# Substitutions in a minibinder against an HxlR-type helix-turn-helix protein

The target was an HTH hxlR-type domain-containing protein from Bacillales.

Target sequence: MQQQLYFSTESLLSFFIVYTTKITLYNFNYNTDKFVTINILFARGRSKIMVIHYKDKEFFTGKDLALSVIGGRWKIAIIWCLLQRSPLRLSEIQKKLPEVNQRMLIRQLRELEDDKIITRCVYPVVPPKVEYELSEIGHQLENVVTAICDWGDDFSDFVEKDSDERS

Starting minibinder, 75 residues: PSDVEFSEDERDFLAVNLEDAIDDPDTAPDLEGVDPDDFDYQDPDNVALLVRVYARSGKFAVAASIYRIYEALVA

The two are predicted to dock like this:
């Protein structure tokens, strides 16, 4: 069976080069200066492969990208604190999360800042003041974080009921 | 000892800048041997070290803000 289609333009060639060159097509589209969606639309399949480039890494699903950003230790808890009240000082966040040591908290906050989820606000006053607040994109996580917390509350009820039934 | 207190704002500012400098390859060598868990933020010598680290790296606004904390500490 003929598996190869005509090679026309750089973008169209990416869509028409058959699965026998899948790795080559993938790398070709990966090297563009923009986010690339690779659509493999040929006789053998209609799968859509989306490659997301972020901070020199590749992600094949939005789930994997999301986990890389908010799936770190303590990150959901920090975002939840900032959703309740923002801005907060480092010491105020630390009081809400007493089980995390200060070095780890600062590193988690830096990672969230590097991912543009929060903003570190340094006020040039005397004495200098450091606060953290959710960015615009960080606020879009409200529904996600709330859903995680709600499911956790529901699951804790399940766990308590299961434990009582086994006692 | 006297009732001279660092505010939480000064402590927060020093802690954030210490950890940033330790994790930054441009400033980390200047902090070799510093244990952040043992870093006394009310020790003027420690605060002065941070001033020098940030000044040497060309981050003069940060260095100046740390220097003002140093001044308050030794006043």

None of these binders was made or assayed, so every structure and outcome below is a computed prediction.

## Round 1: N17F

The sequence containing N17F was predicted to bind more tightly and became the running best. On binder helix 1, N17 had made no lasting contact, whereas F17 rested against V122 on a target strand. Binder F13 also gained target K129, while binder V16 left target R120. Covering a nonpolar valine with an aromatic ring probably supplied the benefit.

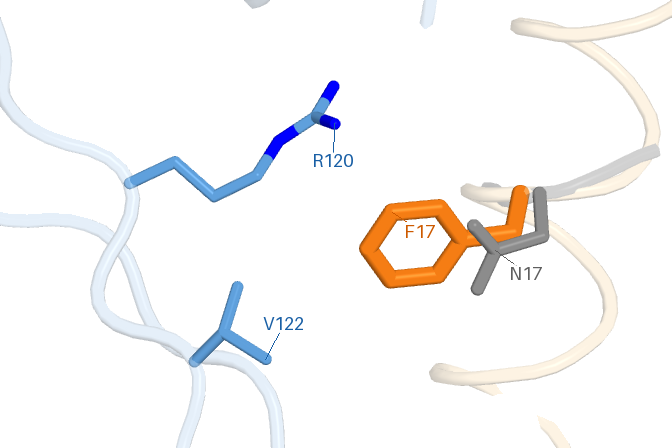
N17F is shown near target R120 and V122, with the old side chain gray, the new one orange and target residues blue. Here and below, any dashes link polar atoms that lie close in one sampled model; the text counts only contacts that most of the models share.

## Round 2: S65A

The predicted call on S65A was greatly reduced binding. S65, on binder helix 3, had sat against target loop residue P128, and the variant could not be placed reliably on the target. The hydroxyl may have mattered, but the contacts did not show how.

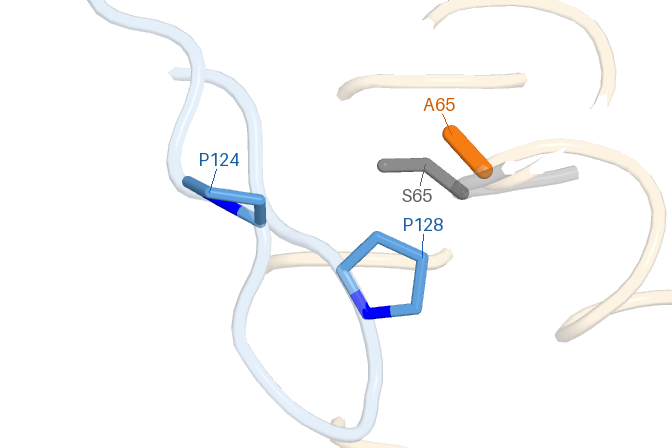
S65A is overlaid on the earlier design's pose beside target P124 and P128.

## Round 3: F17M

On a quick pass, F17M seemed to hurt modelled binding badly. Methionine gave up target V122 and only grazed R120. Binder V16 regained target R120, but binder D9 and F13 both lost target K129. A flexible chain apparently could not replace the flat ring.

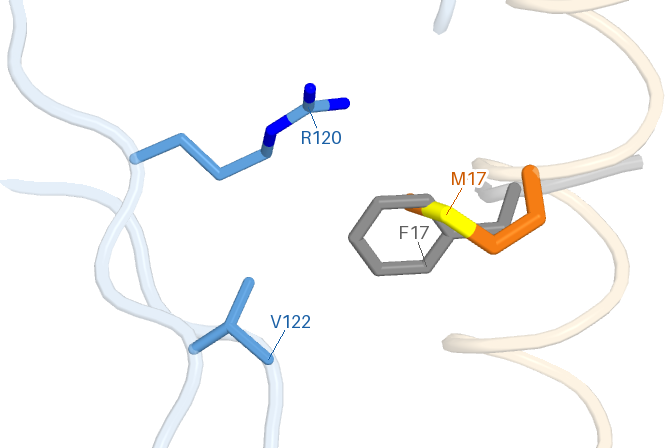
F17M is shown with target R120 and V122.

## Round 4: F17S+A21G

With F17S+A21G, the binder was expected to bind far less strongly. Serine did not reach target V122, and binder position 21 had no persistent contact before or after. Losing the ring could explain the drop, though glycine may also have loosened helix 1.

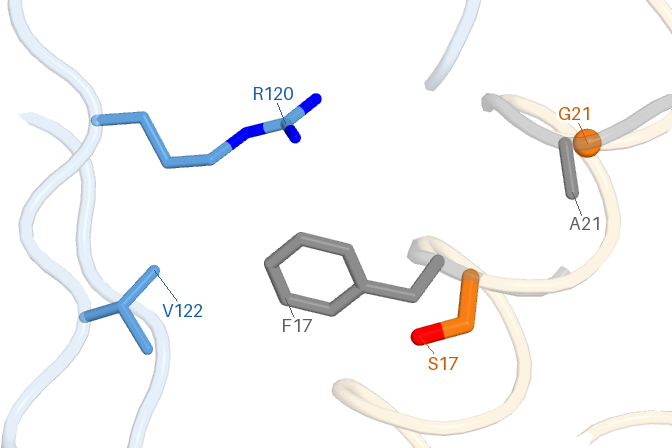
F17S+A21G is shown with target R120 and V122.

## Round 5: V16L+E19Y

The prediction marked V16L+E19Y as probably a much worse binder. On helix 1, L16 kept target L90 and added I106, V130 and Y132. Y19 still lay against target R103 and I106, but without the glutamate's salt bridge to R103, and binder D23 lost its bridge to target R107. Lost charge pairing may have outweighed the added packing, although neither substitution was tried alone.

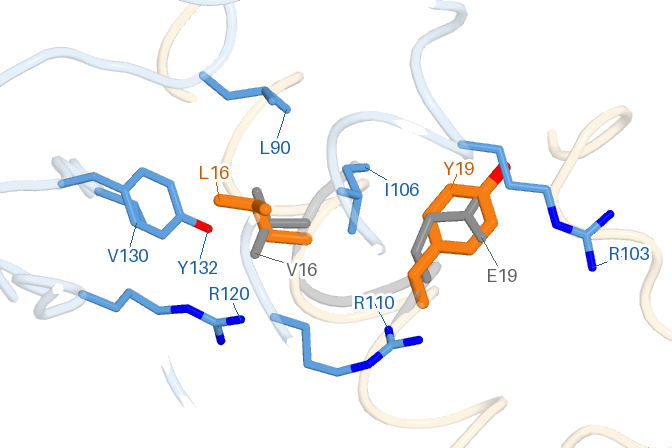
V16L+E19Y is shown with target L90, R103, I106, R110, R120, V130 and Y132.

## Round 6: I69V

In silico, I69V lowered affinity. The shorter side chain on helix 3 still met target P128, but binder F13 lost target V122 and K129, while binder V16 picked up target I106. Isoleucine's extra carbon may have helped hold the packing around F13 in place.

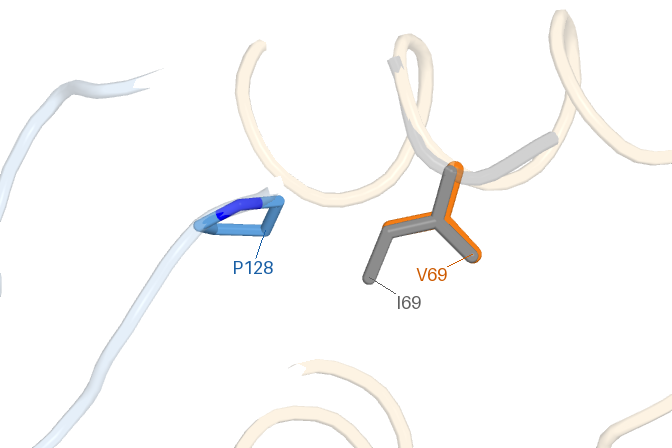
I69V is shown with target P128.

## Round 7: A15F+I22T

The sequence containing A15F+I22T was predicted to bind far more loosely. On helix 1, F15 pressed against target L90, Q102 and I106, which alanine had only brushed. T22 lost a marginal contact with target R103, and binder D37 gained a salt bridge to that arginine. The contacts did not explain the drop; crowding at position 15 or threonine's poor fit in a helix might have contributed.

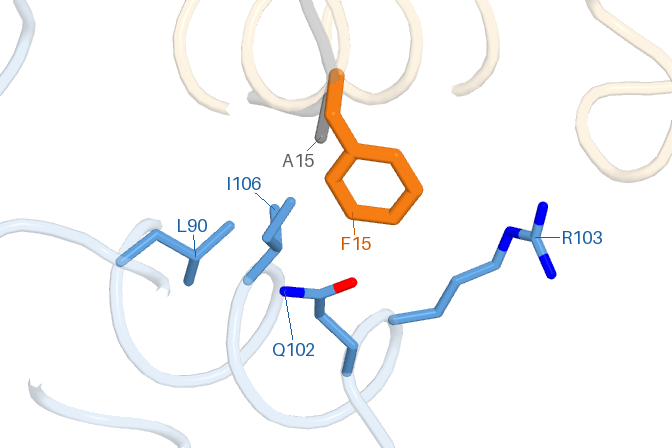
A15F is shown with target L90, Q102, R103 and I106.

## Round 8: E8D

For E8D, the predicted call was essentially no change in binding, and it was not kept. E8, on helix 1, had formed salt bridges with target R89 and K95; the shorter aspartate lay against target S91 instead. Those particular bridges thus seemed dispensable when a negative charge stayed nearby.

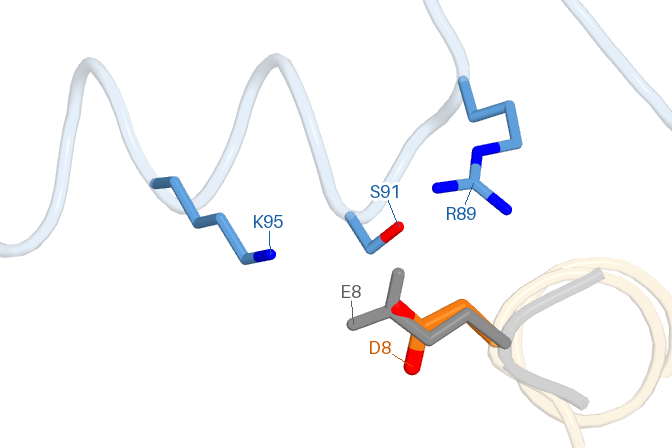
E8D is shown with target R89, S91 and K95.

## Round 9: F17W

A quick look at F17W suggested severe harm to predicted binding. Where phenylalanine had covered target V122, tryptophan gave no dependable model of the complex. Its double ring was perhaps too large for a site where phenylalanine had outperformed smaller and more flexible residues.

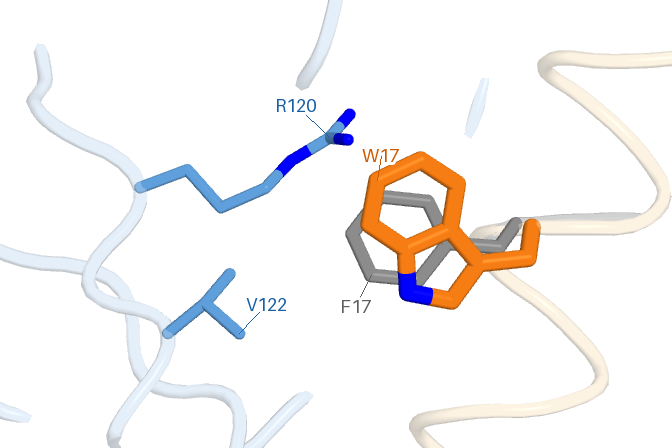
F17W is shown with target R120 and V122.

## Round 10: E10R+D37E

Edited by E10R+D37E, the binder was expected to bind about as strongly, and the running best stood. On helix 1, R10 dropped the contact with target P127, which binder F6 took up, possibly in compensation. Binder loop position 37 only skimmed target R103 with either acid.

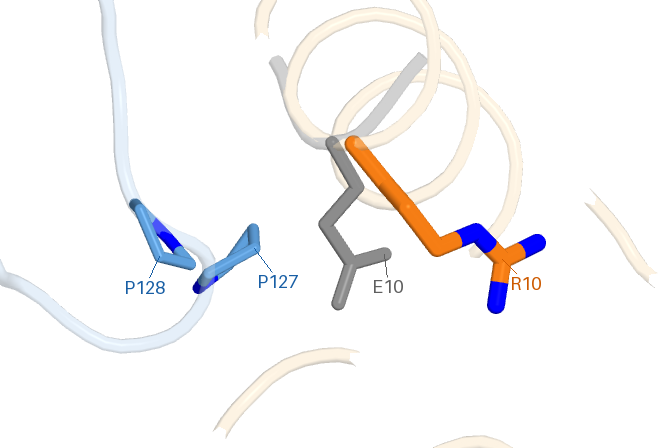
E10R is shown with target P127 and P128.

## Round 11: E8M

E8M was annotated as probably a far worse binder in the model. It removed the acid that had paired with target R89 and K95, and no trustworthy bound arrangement emerged. Since aspartate had been tolerated, charge or polarity seemed more important here than length.

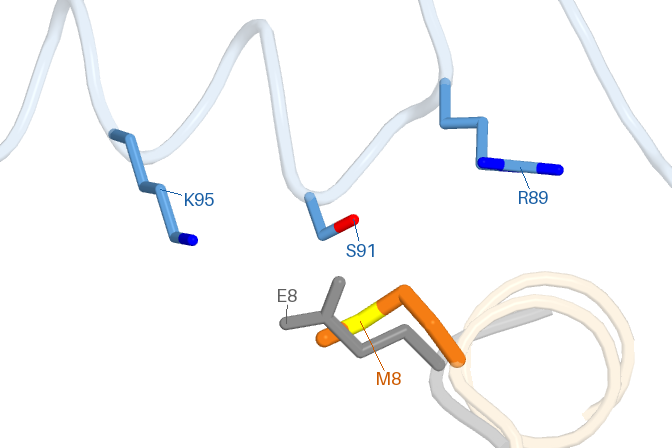
E8M is shown with target R89, S91 and K95.

## Round 12: D12V

Computed affinity fell sharply with D12V. On helix 1, D12 had hydrogen-bonded to both the backbone and side chain of target S91; valine kept only the packing against target L90. Binder E8 traded its salt bridges for a hydrogen bond to target Q102, and binder V16 gained target I106 and R120. The aspartate probably anchored this end of the helix.

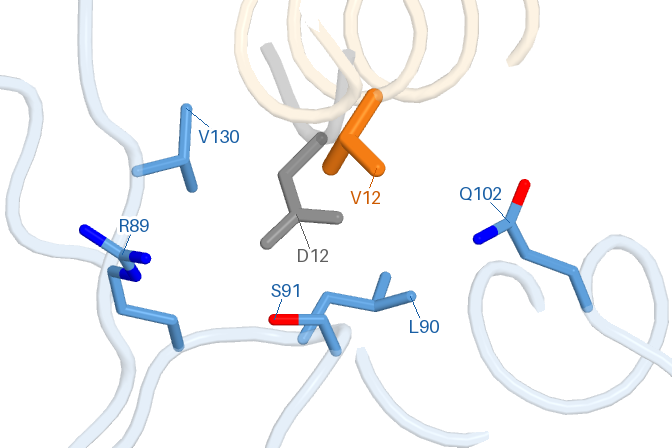
D12V is shown with target R89, L90, S91, Q102 and V130.

## Round 13: A15Y+E19L

The sequence containing A15Y+E19L bound more loosely in the prediction. Y15 lay against target Q102 and I106, and L19 touched target R103, I106 and R107 but could form no salt bridge. Binder D35 paired with R103 instead, and binder R11 hydrogen-bonded to Q102, while binder E8, D12 and F13 shed contacts. As in rounds 5 and 7, removing E19 or enlarging A15 accompanied a loss, with neither isolated as the cause.

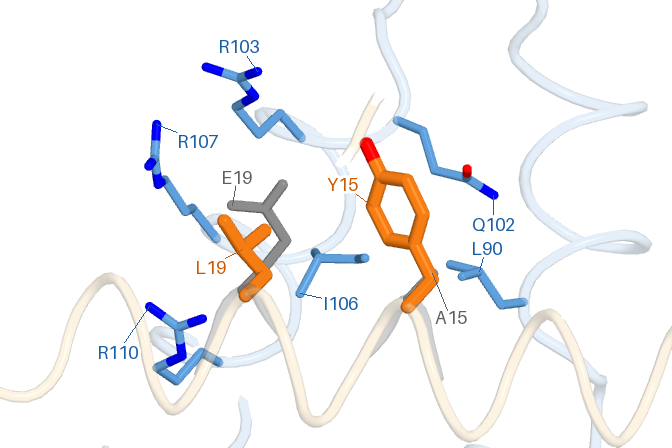
A15Y+E19L is shown with target L90, Q102, R103, I106, R107 and R110.

## Round 14: F6L+V16I

The predicted call on F6L+V16I was enhanced binding, and both substitutions joined N17F in the running best. Binder loop position 6 had no stable contact with either side chain. I16 kept target L90 and extended to strand residues V130 and Y132. Salt bridges appeared from binder E19 to target R107 and from binder D37 to target R103, although binder F13 lost target K129.

Filling the hydrophobic patch while retaining E19 was a plausible explanation, since leucine had reached the same residues in round 5 without that acid. A contribution from F6L could not be excluded.

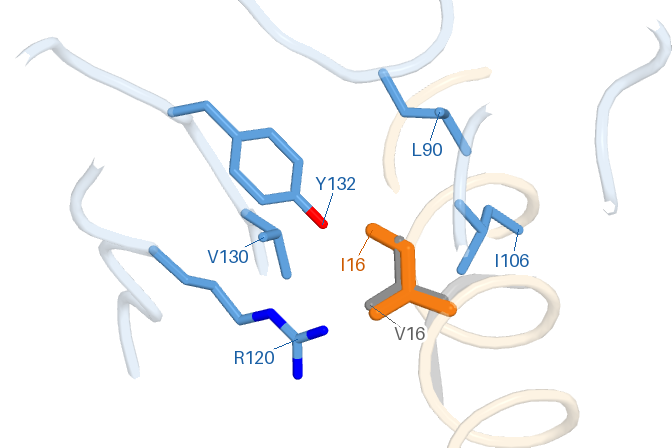
V16I is shown with target L90, I106, R120, V130 and Y132.

## Round 15: S65A+R68F

At a glance, S65A+R68F seemed to hurt predicted binding relative to the new running best. On helix 3, A65 still touched target P128, and F68 settled onto target V126, which arginine had scarcely reached. The contacts offered no reason for the decline, though round 2 cast suspicion on S65A.

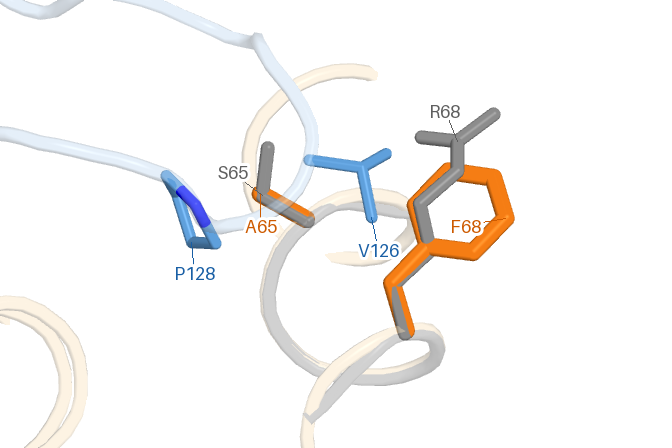
S65A+R68F is shown with target V126 and P128.

## Round 16: F13L+P36Q

With F13L+P36Q, the binder was expected to bind less strongly. L13 on helix 1 kept target P128 and V130, and Q36 in the binder loop kept target R103. With the partners unchanged, the cause was unclear; leucine may have covered less surface, or the loop may have missed proline's rigidity.

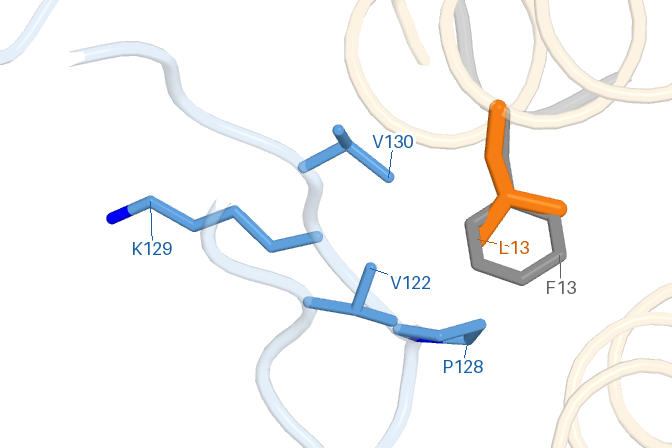
F13L is shown with target V122, P128, K129 and V130.

## Round 17: D12Y

The prediction flagged D12Y as probably a much worse binder. Tyrosine spread across target L90, S91, Q94 and Q102 but lost the hydrogen bonds to S91. Binder E8 also lost its bridge to target R89, and binder I16 lost target Y132. As with valine, packing apparently could not replace the aspartate's polar anchoring.

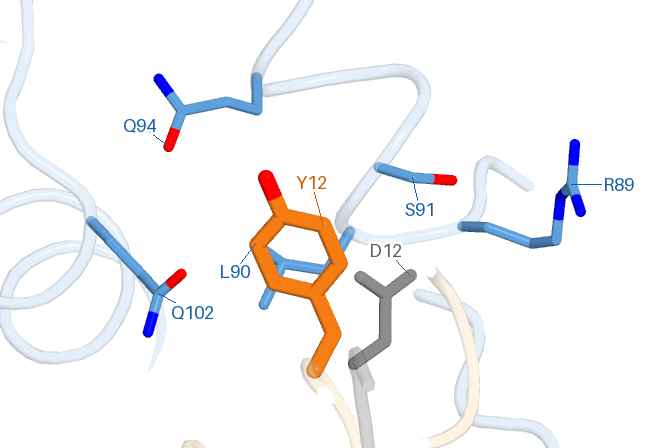
D12Y is shown with target R89, L90, S91, Q94 and Q102.

## F6L+V16I+N17F

The best design overall carried F6L+V16I+N17F. It was predicted to bind far better than the starting design, with a confidently modelled interface.

Final sequence: PSDVELSEDERDFLAIFLEDAIDDPDTAPDLEGVDPDDFDYQDPDNVALLVRVYARSGKFAVAASIYRIYEALVA

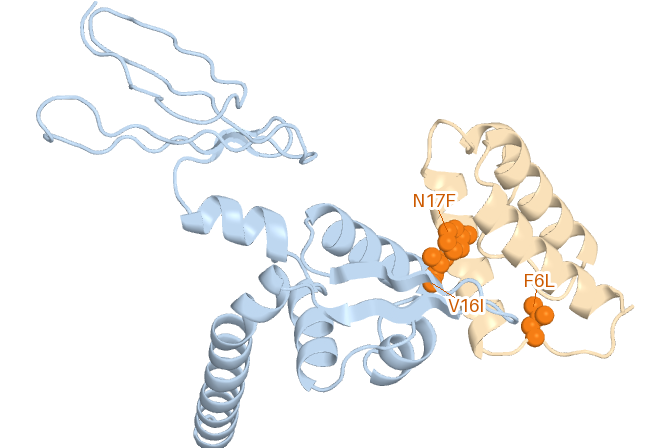
The whole final complex is shown with the target pale blue, the binder pale orange and the side chains of F6L+V16I+N17F as orange spheres.

## What the target wanted from a binder

The predictions favored a helix 1 with a hydrophobic center and acidic flanks. In the center, binder F13 covered target P128 and V130, and binder I16 met target L90, V130 and Y132. Phenylalanine was the best residue tried at binder position 17, although its contact with target V122 was not a steady feature of the final model.

On one flank, the models favored binder D12 for hydrogen bonding to target S91, and either acid at position 8, with binder D9 pairing with target R89. On the other, binder E19, D20, D23 and loop residue D37 paired with a basic surface formed by target R103, R107, R110 and R120. On helix 3, S65 and I69 were preferred against target P128.

The predictions argued against replacing D12, putting methionine at position 8, exchanging F17, or trimming S65 or I69. Removing E19, enlarging A15 and shrinking F13 were also disfavored, though only in paired substitutions. Extra packing did not rescue any design that gave up the acid at position 12 or 19.